A lysine near the tail of the target, a rhodanese-like protein from Actinomycetes, met the starting binder in two ways: through its charge and through its backbone. Every structure here, like every gain or loss in binding, was a computed estimate rather than a measurement.

The target sequence: MVVLDQRLLESCRRYVDDMPPRFNYMTSPELAKALESHPDAYFVLDNRTPEAYAAGHIPGAVNMWFKDVLSDSNLALLPRDKTIVIVCWVGHTASQLVALLGLLGFTVAGLQYGMGESPVPDSPRAGWRDLGLPLEKKIG

The starting minibinder, of 93 residues: GLNIQFDSLEEMYAFIEDSALEELRDYDPSLRRRLIAIEPGRRRNADGEIETIVVFRFRKQRGGHSKITAVVDFDEYRVFDLTLLINYRPPRQ

In silico complex, binder last:
Amino acid sequence: MVVLDQRLLESCRRYVDDMPPRFNYMTSPELAKALESHPDAYFVLDNRTPEAYAAGHIPGAVNMWFKDVLSDSNLALLPRDKTIVIVCWVGHTASQLVALLGLLGFTVAGLQYGMGESPVPDSPRAGWRDLGLPLEKKIG
Amino acid sequence: GLNIQFDSLEEMYAFIEDSALEELRDYDPSLRRRLIAIEPGRRRNADGEIETIVVFRFRKQRGGHSKITAVVDFDEYRVFDLTLLINYRPPRQ
Repeated sequence: MVVLDQRLLESCRRYVDDMPPRFNYMTSPELAKALESHPDAYFVLDNRTPEAYAAGHIPGAVNMWFKDVLSDSNLALLPRDKTIVIVCWVGHTASQLVALLGLLGFTVAGLQYGMGESPVPDSPRAGWRDLGLPLEKKIG
Repeated sequence: GLNIQFDSLEEMYAFIEDSALEELRDYDPSLRRRLIAIEPGRRRNADGEIETIVVFRFRKQRGGHSKITAVVDFDEYRVFDLTLLINYRPPRQ
């Protein structure tokens, strides 16, 4: 018999029960408009490797490698008063962080289809780069 | 960060432009870009300090814009930072 942590189970049930119709996702056009209209309301967290981030990222995004996001130092950097938008390559690891950070009490959303350019042939071409949206790159 | 000093304004500007074009070529080698503006200016950084900048703007053959923003010292011909923004929309009047 598996004994489940009842406090955690209750939190998970609440997270599911409170799931909004959009399942805590934003599309790339929605994020682009949001950053233009209300840049101070959002914190864009790019959870890809440092190398992928350096090759081009959403303007203003902060890089925290997926495996390091829940470190004490990185958690201390996450705002409680903004929507954290989590971005990965195509949305997969970002979706896992949306659930984890949501359970920890952060306001979070995942970028649907991530940065884009999925190698999967049937994947929608609706990621940030697929749509030709702005990319920032620091040189040097 | 960067901290590169040049002998002249021309050499500093060439470095900024070449740096942008190299990265834009790496991003999409099939597209040609044209320098359409060089805009000196000032901005406040994250620490609240005023920075001297120059912005080089590029336009693709079709549509899109890109720009490189350099943090500079015009008296010493020095570059401290280069940030490239690809496929941005310029501000409206």

That lysine was K137. The binder's fourth strand paired with the target's strand, with backbone hydrogen bonds from L82, L84 and I86 to the target's I139, K137 and L135. Binder E23 and D81 formed salt bridges with K137 and K138, and binder Y27 rested on L135. Mutations below always refer to the binder.

The first design was D81Y/L82W/T83D/L84Q, in the pairing strand, where the old residues engaged the target's K138, I139, E136 and K137, respectively. Predicted affinity was far lower than at the start, and no reliable pose emerged. Removing a salt bridge while placing an acid beside E136 may have upset the pairing.

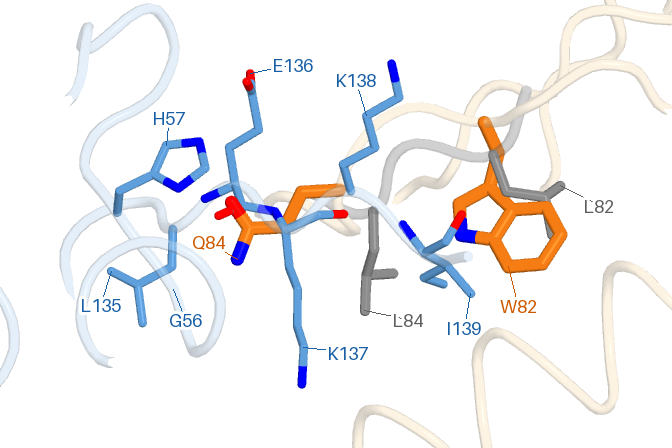
L82W and L84Q are overlaid on the earlier pose near target L135 to I139, with old side chains gray, new ones orange and target residues blue. Each close-up shows one of several predicted models, with close polar atoms joined by dashes; a bond that most other predictions lack is treated as absent in the text.

R33A/R89P replaced arginines in the first strand and the tail loop, neither in steady contact with the target. Predicted binding improved, making this the best design so far. The new residues made no lasting contacts either, so any benefit was probably indirect, perhaps a stiffer tail.

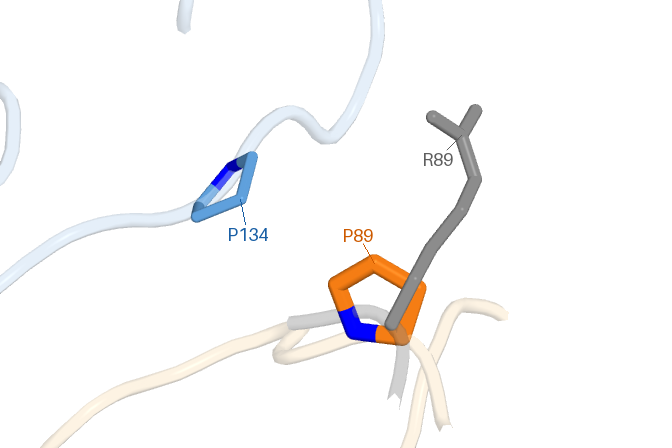
R89P is shown with target P134.

Onto that design came S19Q/R43Q/E51V/P90Y. S19, in the first helix, grazed the target's I139, while the others had no stable partner. Predicted affinity was higher, and these mutations were carried forward. Y90 now lay against the target's A32, E36, W128 and P134, although binder N87 left G132. A broad aromatic ring reaching a new patch was the likeliest explanation, though the tyrosine was not tested alone.

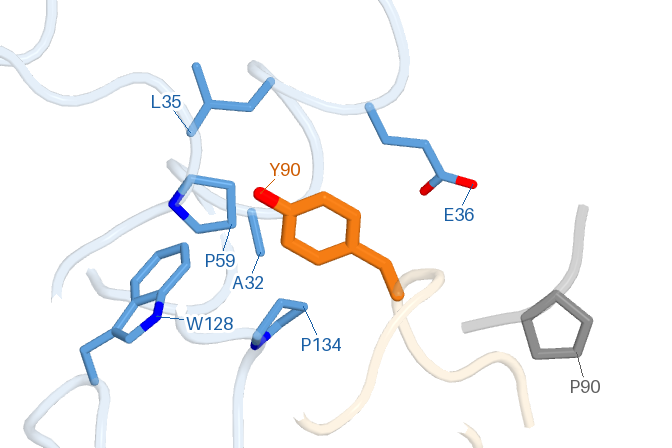
P90Y is shown near target A32, E36, W128 and P134, with the old binder overlaid on the new pose.

Y27F/L84V/Y90R/P91K changed that tyrosine, along with Y27 on the target's L135, L84 opposite K137, and P91, which brushed L133. Predicted binding was greatly reduced. F27 kept its contact, and V84 kept the backbone bond and reached I139, but R90 and K91 found no hold. The lost tail packing probably mattered most.

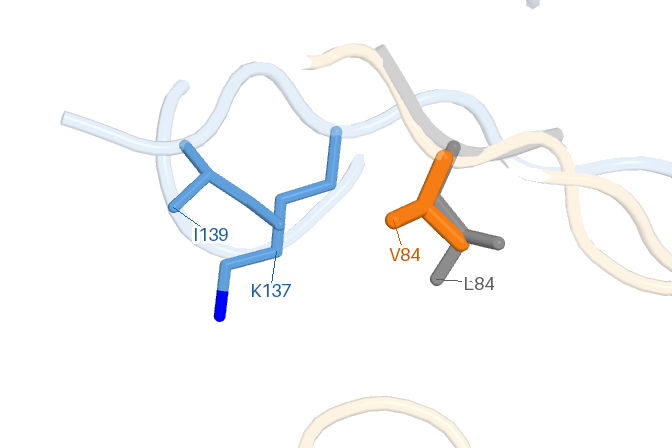
L84V is shown with target K137 and I139.

T52D/R59L/K60N/G64I altered residues in the second and third strands, none with a steady target contact. Predicted affinity came out higher, and this became the best design so far. The replacements also stayed off the interface, so their contacts did not explain the gain. In this model, binder N87 hydrogen-bonded to the backbone of G132, Y88 rested on P134, and Y90 also reached L35.

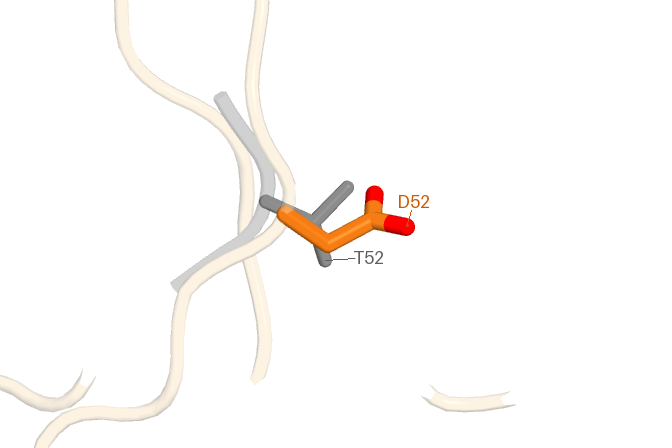
T52D is shown, with no target residue near enough to draw.

In Q19E/L82F/L84K/P91M, the outgoing Q19 and L82 lay against the target's I139, L84 paired with K137, and P91 touched L133. Predicted affinity was much lower, with no dependable placement of the binder. A lysine facing K137 and a bulkier residue beside I139 could each have disturbed the paired strands.

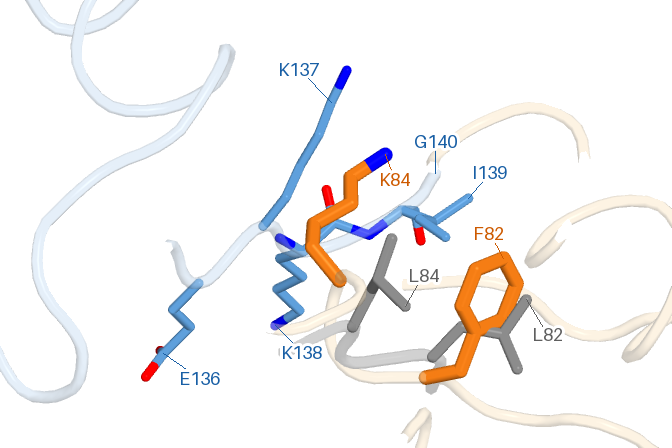
L84K and L82F are overlaid on the earlier pose near target E136 to G140.

Y27W/R92N exchanged the helix tyrosine on the target's L135 and a tail arginine with no regular partner. Predicted binding was sharply reduced. W27 still touched L135, but the binder lost the N87 bond to G132, the Y88 contact with P134 and the Y90 contact with A32. The larger ring may have nudged the tail aside.

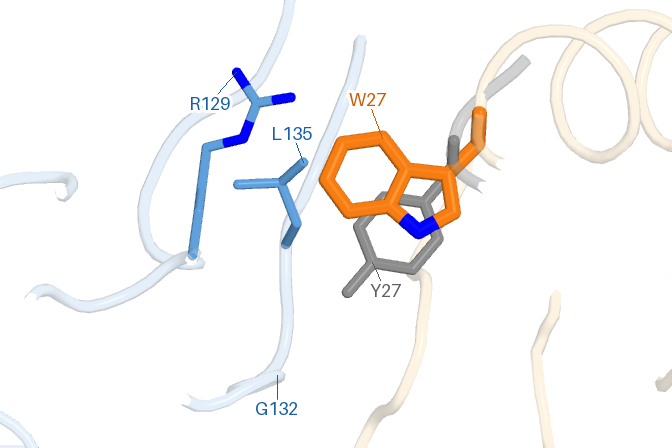
Y27W is shown with target R129, G132 and L135.

N87I/Y90V replaced the asparagine bonded to the target's G132 and the tyrosine covering the patch around W128. The result was a far lower predicted affinity. I87 touched G132, but its side chain could not hydrogen-bond, V90 made no steady contact, and binder Y88 left P134. Valine was probably too short to span the patch.

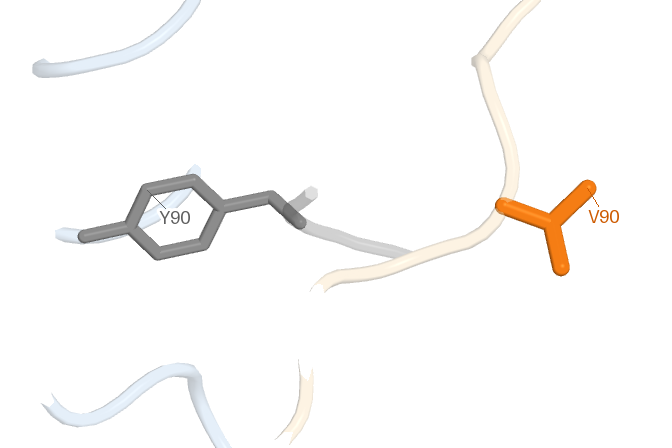
Y90V is shown with the old binder overlaid on the new pose and no target residue in range.

Next came L2F/Q19V/D81Q/L84W, at positions that met the target's G140, I139, K138 and K137, respectively. Predicted binding was heavily reduced. F2 and W84 added packing on I139, V19 stayed against it, and binder G1 gained a backbone bond to G140. However, Q81 touched K138 without a salt bridge, and binder Y90 lost E36. The extra contacts apparently could not make up for those losses.

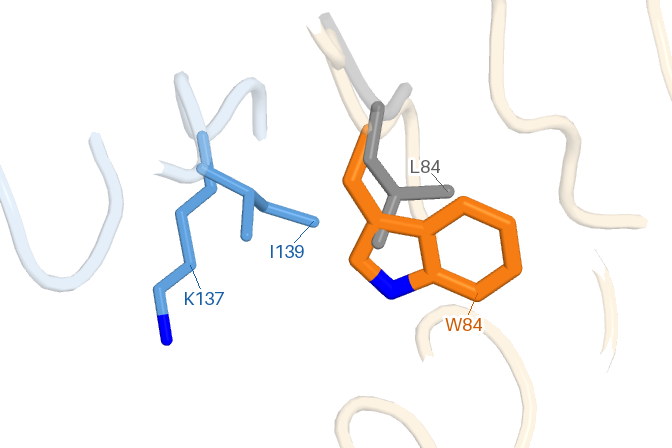
L84W is shown with target K137 and I139.

With L2F/T83N/I86H/Y88W, the old residues lay against the target's G140, E136, L135 and P134, with I86 bonding through its backbone. Predicted affinity was again much lower. Yet those contacts survived, N83 gained a hydrogen bond to E136, H86 added packing on L135, and W88 reached P59. The contacts did not account for this result, although asparagine and histidine generally suit strands less well than threonine and isoleucine.

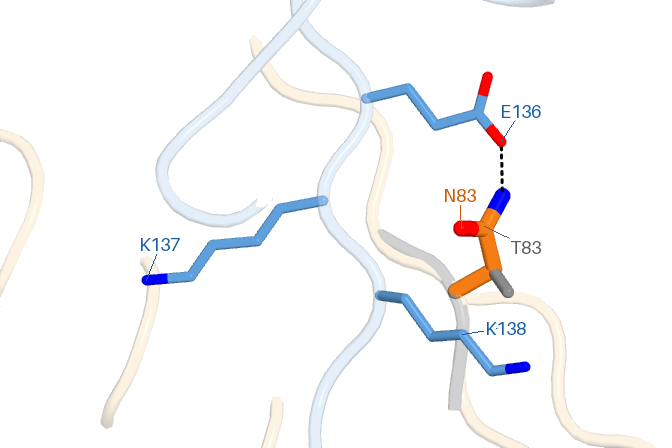
T83N is shown with target E136, K137 and K138.

Q19T/E23M/Y90L/P91R changed helix residues against the target's I139, including the glutamate paired with K137, and tail residues on the W128 patch and L133. Predicted binding was strongly reduced. M23 kept its packing without the salt bridge, T19 only skimmed I139, and L90 and R91 had no stable contacts. Binder D81 also lost its bridge to K138. Weakening both the charge pairs and the tail probably outweighed some new packing elsewhere.

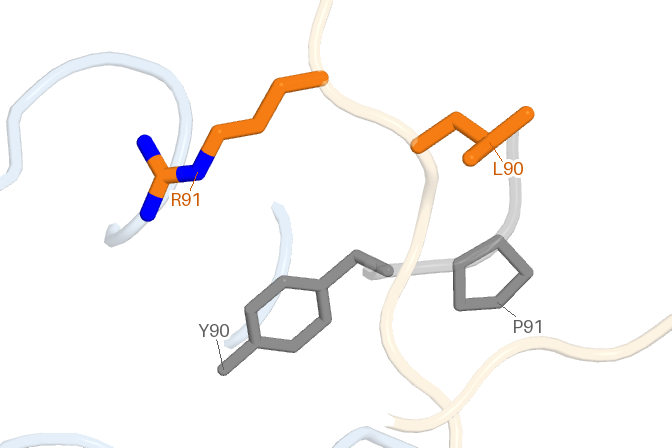
Y90L and P91R are shown with the old binder overlaid on the new pose and no target residue nearby.

L2F/Y27A/Y90R/R92E replaced the leucine on the target's G140, the tyrosines on L135 and the W128 patch, and a free arginine. This design had far lower predicted affinity. F2 stayed on G140, but A27, R90 and E92 held nothing, and binder Y88 came off P134. Losing both rings likely left hydrophobic target surface uncovered.

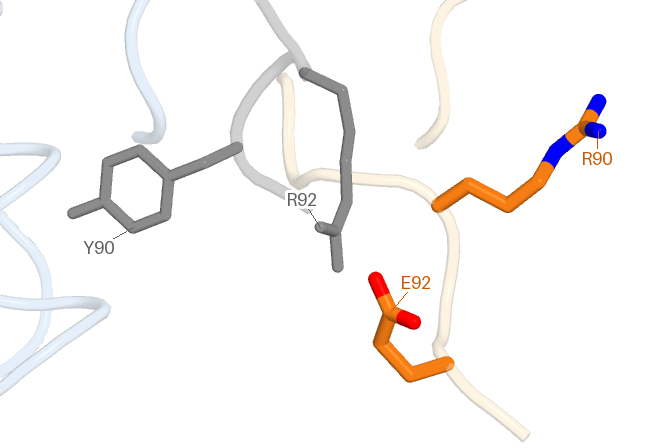
Y90R and R92E are shown with the old binder overlaid on the new pose and no target residue close enough to draw.

Of the residues changed in L21I/D26E/Y77H/Y90P, only Y90 had a steady hold, on the patch around the target's W128. Predicted binding was reduced. E26 just reached K137, P90 made no lasting contact, and binder Y88 lost P134. With the other mutations largely off the interface, this pointed to the tyrosine as a source of the earlier gain.

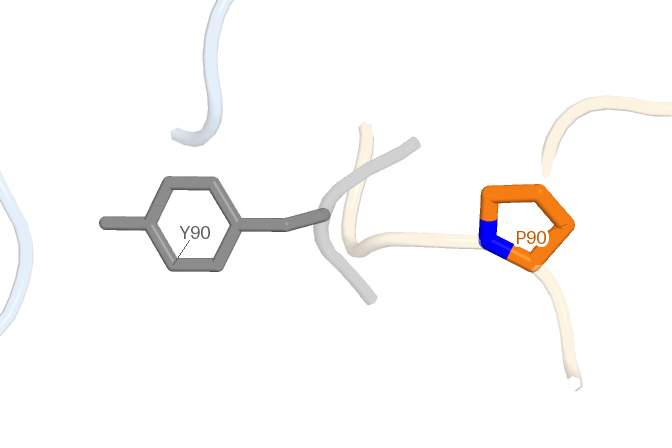
Y90P is shown with the old binder overlaid on the new pose and no target residue within drawing range.

L2A/E23D/I68V/D81N involved the leucine on the target's G140, an isoleucine grazing I139, and the acids paired with K137 and K138. Predicted affinity was lower. D23 kept the salt bridge but no longer packed against K137, V68 still grazed I139, and A2 and N81 lost their partners. New contacts from binder Q19 to G140 and L84 to I139 seemingly did not compensate.

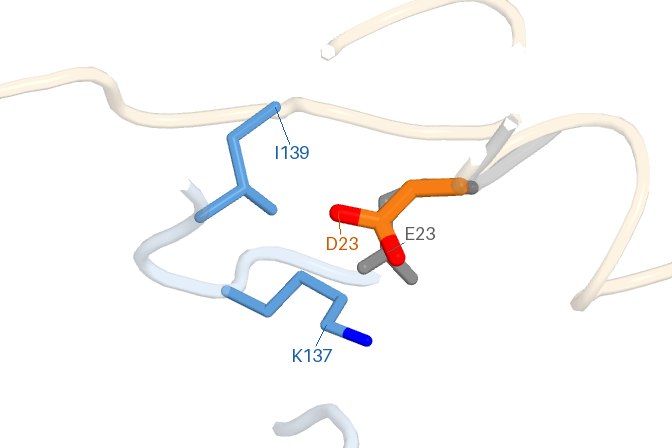
E23D is shown with target K137 and I139.

In Q19Y/I68L/L84R/L85H, the old Q19 and I68 bordered the target's I139, L84 paired with K137, and L85 lay on P59 and E136. Predicted binding was severely reduced, and the model settled on no trustworthy pose. An arginine facing K137, together with a polar ring against P59, may have disfavored strand pairing.

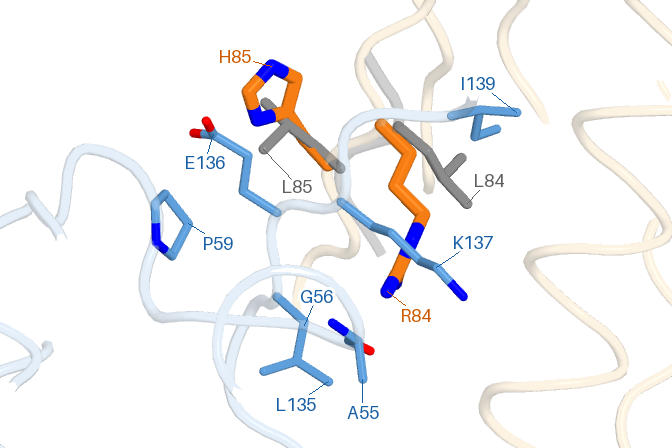
L85H and L84R are overlaid on the earlier pose near target P59 and L135 to K137.

L84Y/Y90V changed the leucine opposite the target's K137 and the tyrosine on the W128 patch. Predicted affinity was far lower. Y84 kept the backbone bond and touched I139, and binder T83 reached K138, but V90 had no steady contact and Y88 left P134. Added packing along the strand apparently could not replace the tail's grip.

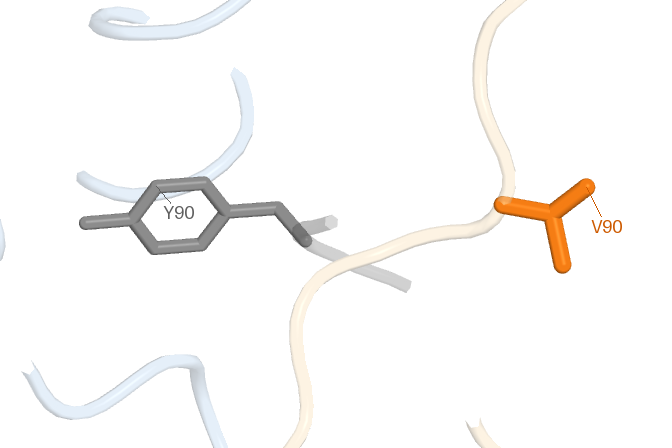
Y90V is shown with the old binder overlaid on the new pose and no neighboring target residue to draw.

The best design overall therefore combined R33A/R89P, S19Q/R43Q/E51V/P90Y and T52D/R59L/K60N/G64I. Its predicted affinity was far higher than the starting binder's, and its interface was modelled with confidence.

Its sequence: GLNIQFDSLEEMYAFIEDQALEELRDYDPSLRARLIAIEPGRQRNADGEIVDIVVFRFLNQRGIHSKITAVVDFDEYRVFDLTLLINYPYPRQ

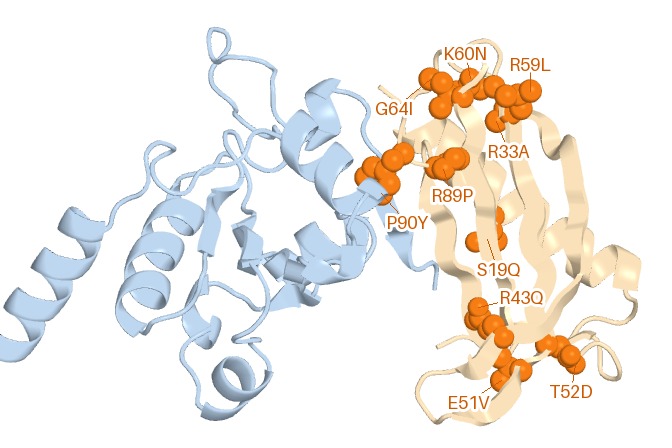
The final complex is shown with the target pale blue, the binder pale orange and side chains that differ from the start as orange spheres.

What did this target want? The predictions favored a binder strand paired with target L135 to I139, with leucines at binder positions 82, 84 and 85, threonine at 83 and isoleucine at 86. They favored acids at binder positions 23 and 81 for the target's K137 and K138, and tyrosine at 27 over L135. In the tail, they favored N87 bonding to G132, Y88 on P134, P91 on L133 and, most clearly, Y90 across the target's A32, L35, E36, W128 and P134.

They disfavored arginine, valine, leucine or proline at binder position 90, neutralizing either acid, and resizing the side chain at 27. Every design replacing L84 had much lower predicted affinity, and those with a basic residue or glutamine there lacked a reliable pose. Because mutations always came in groups, each preference remained an inference, but extra contacts along the strand never rescued a design that gave up the tail packing or a salt bridge.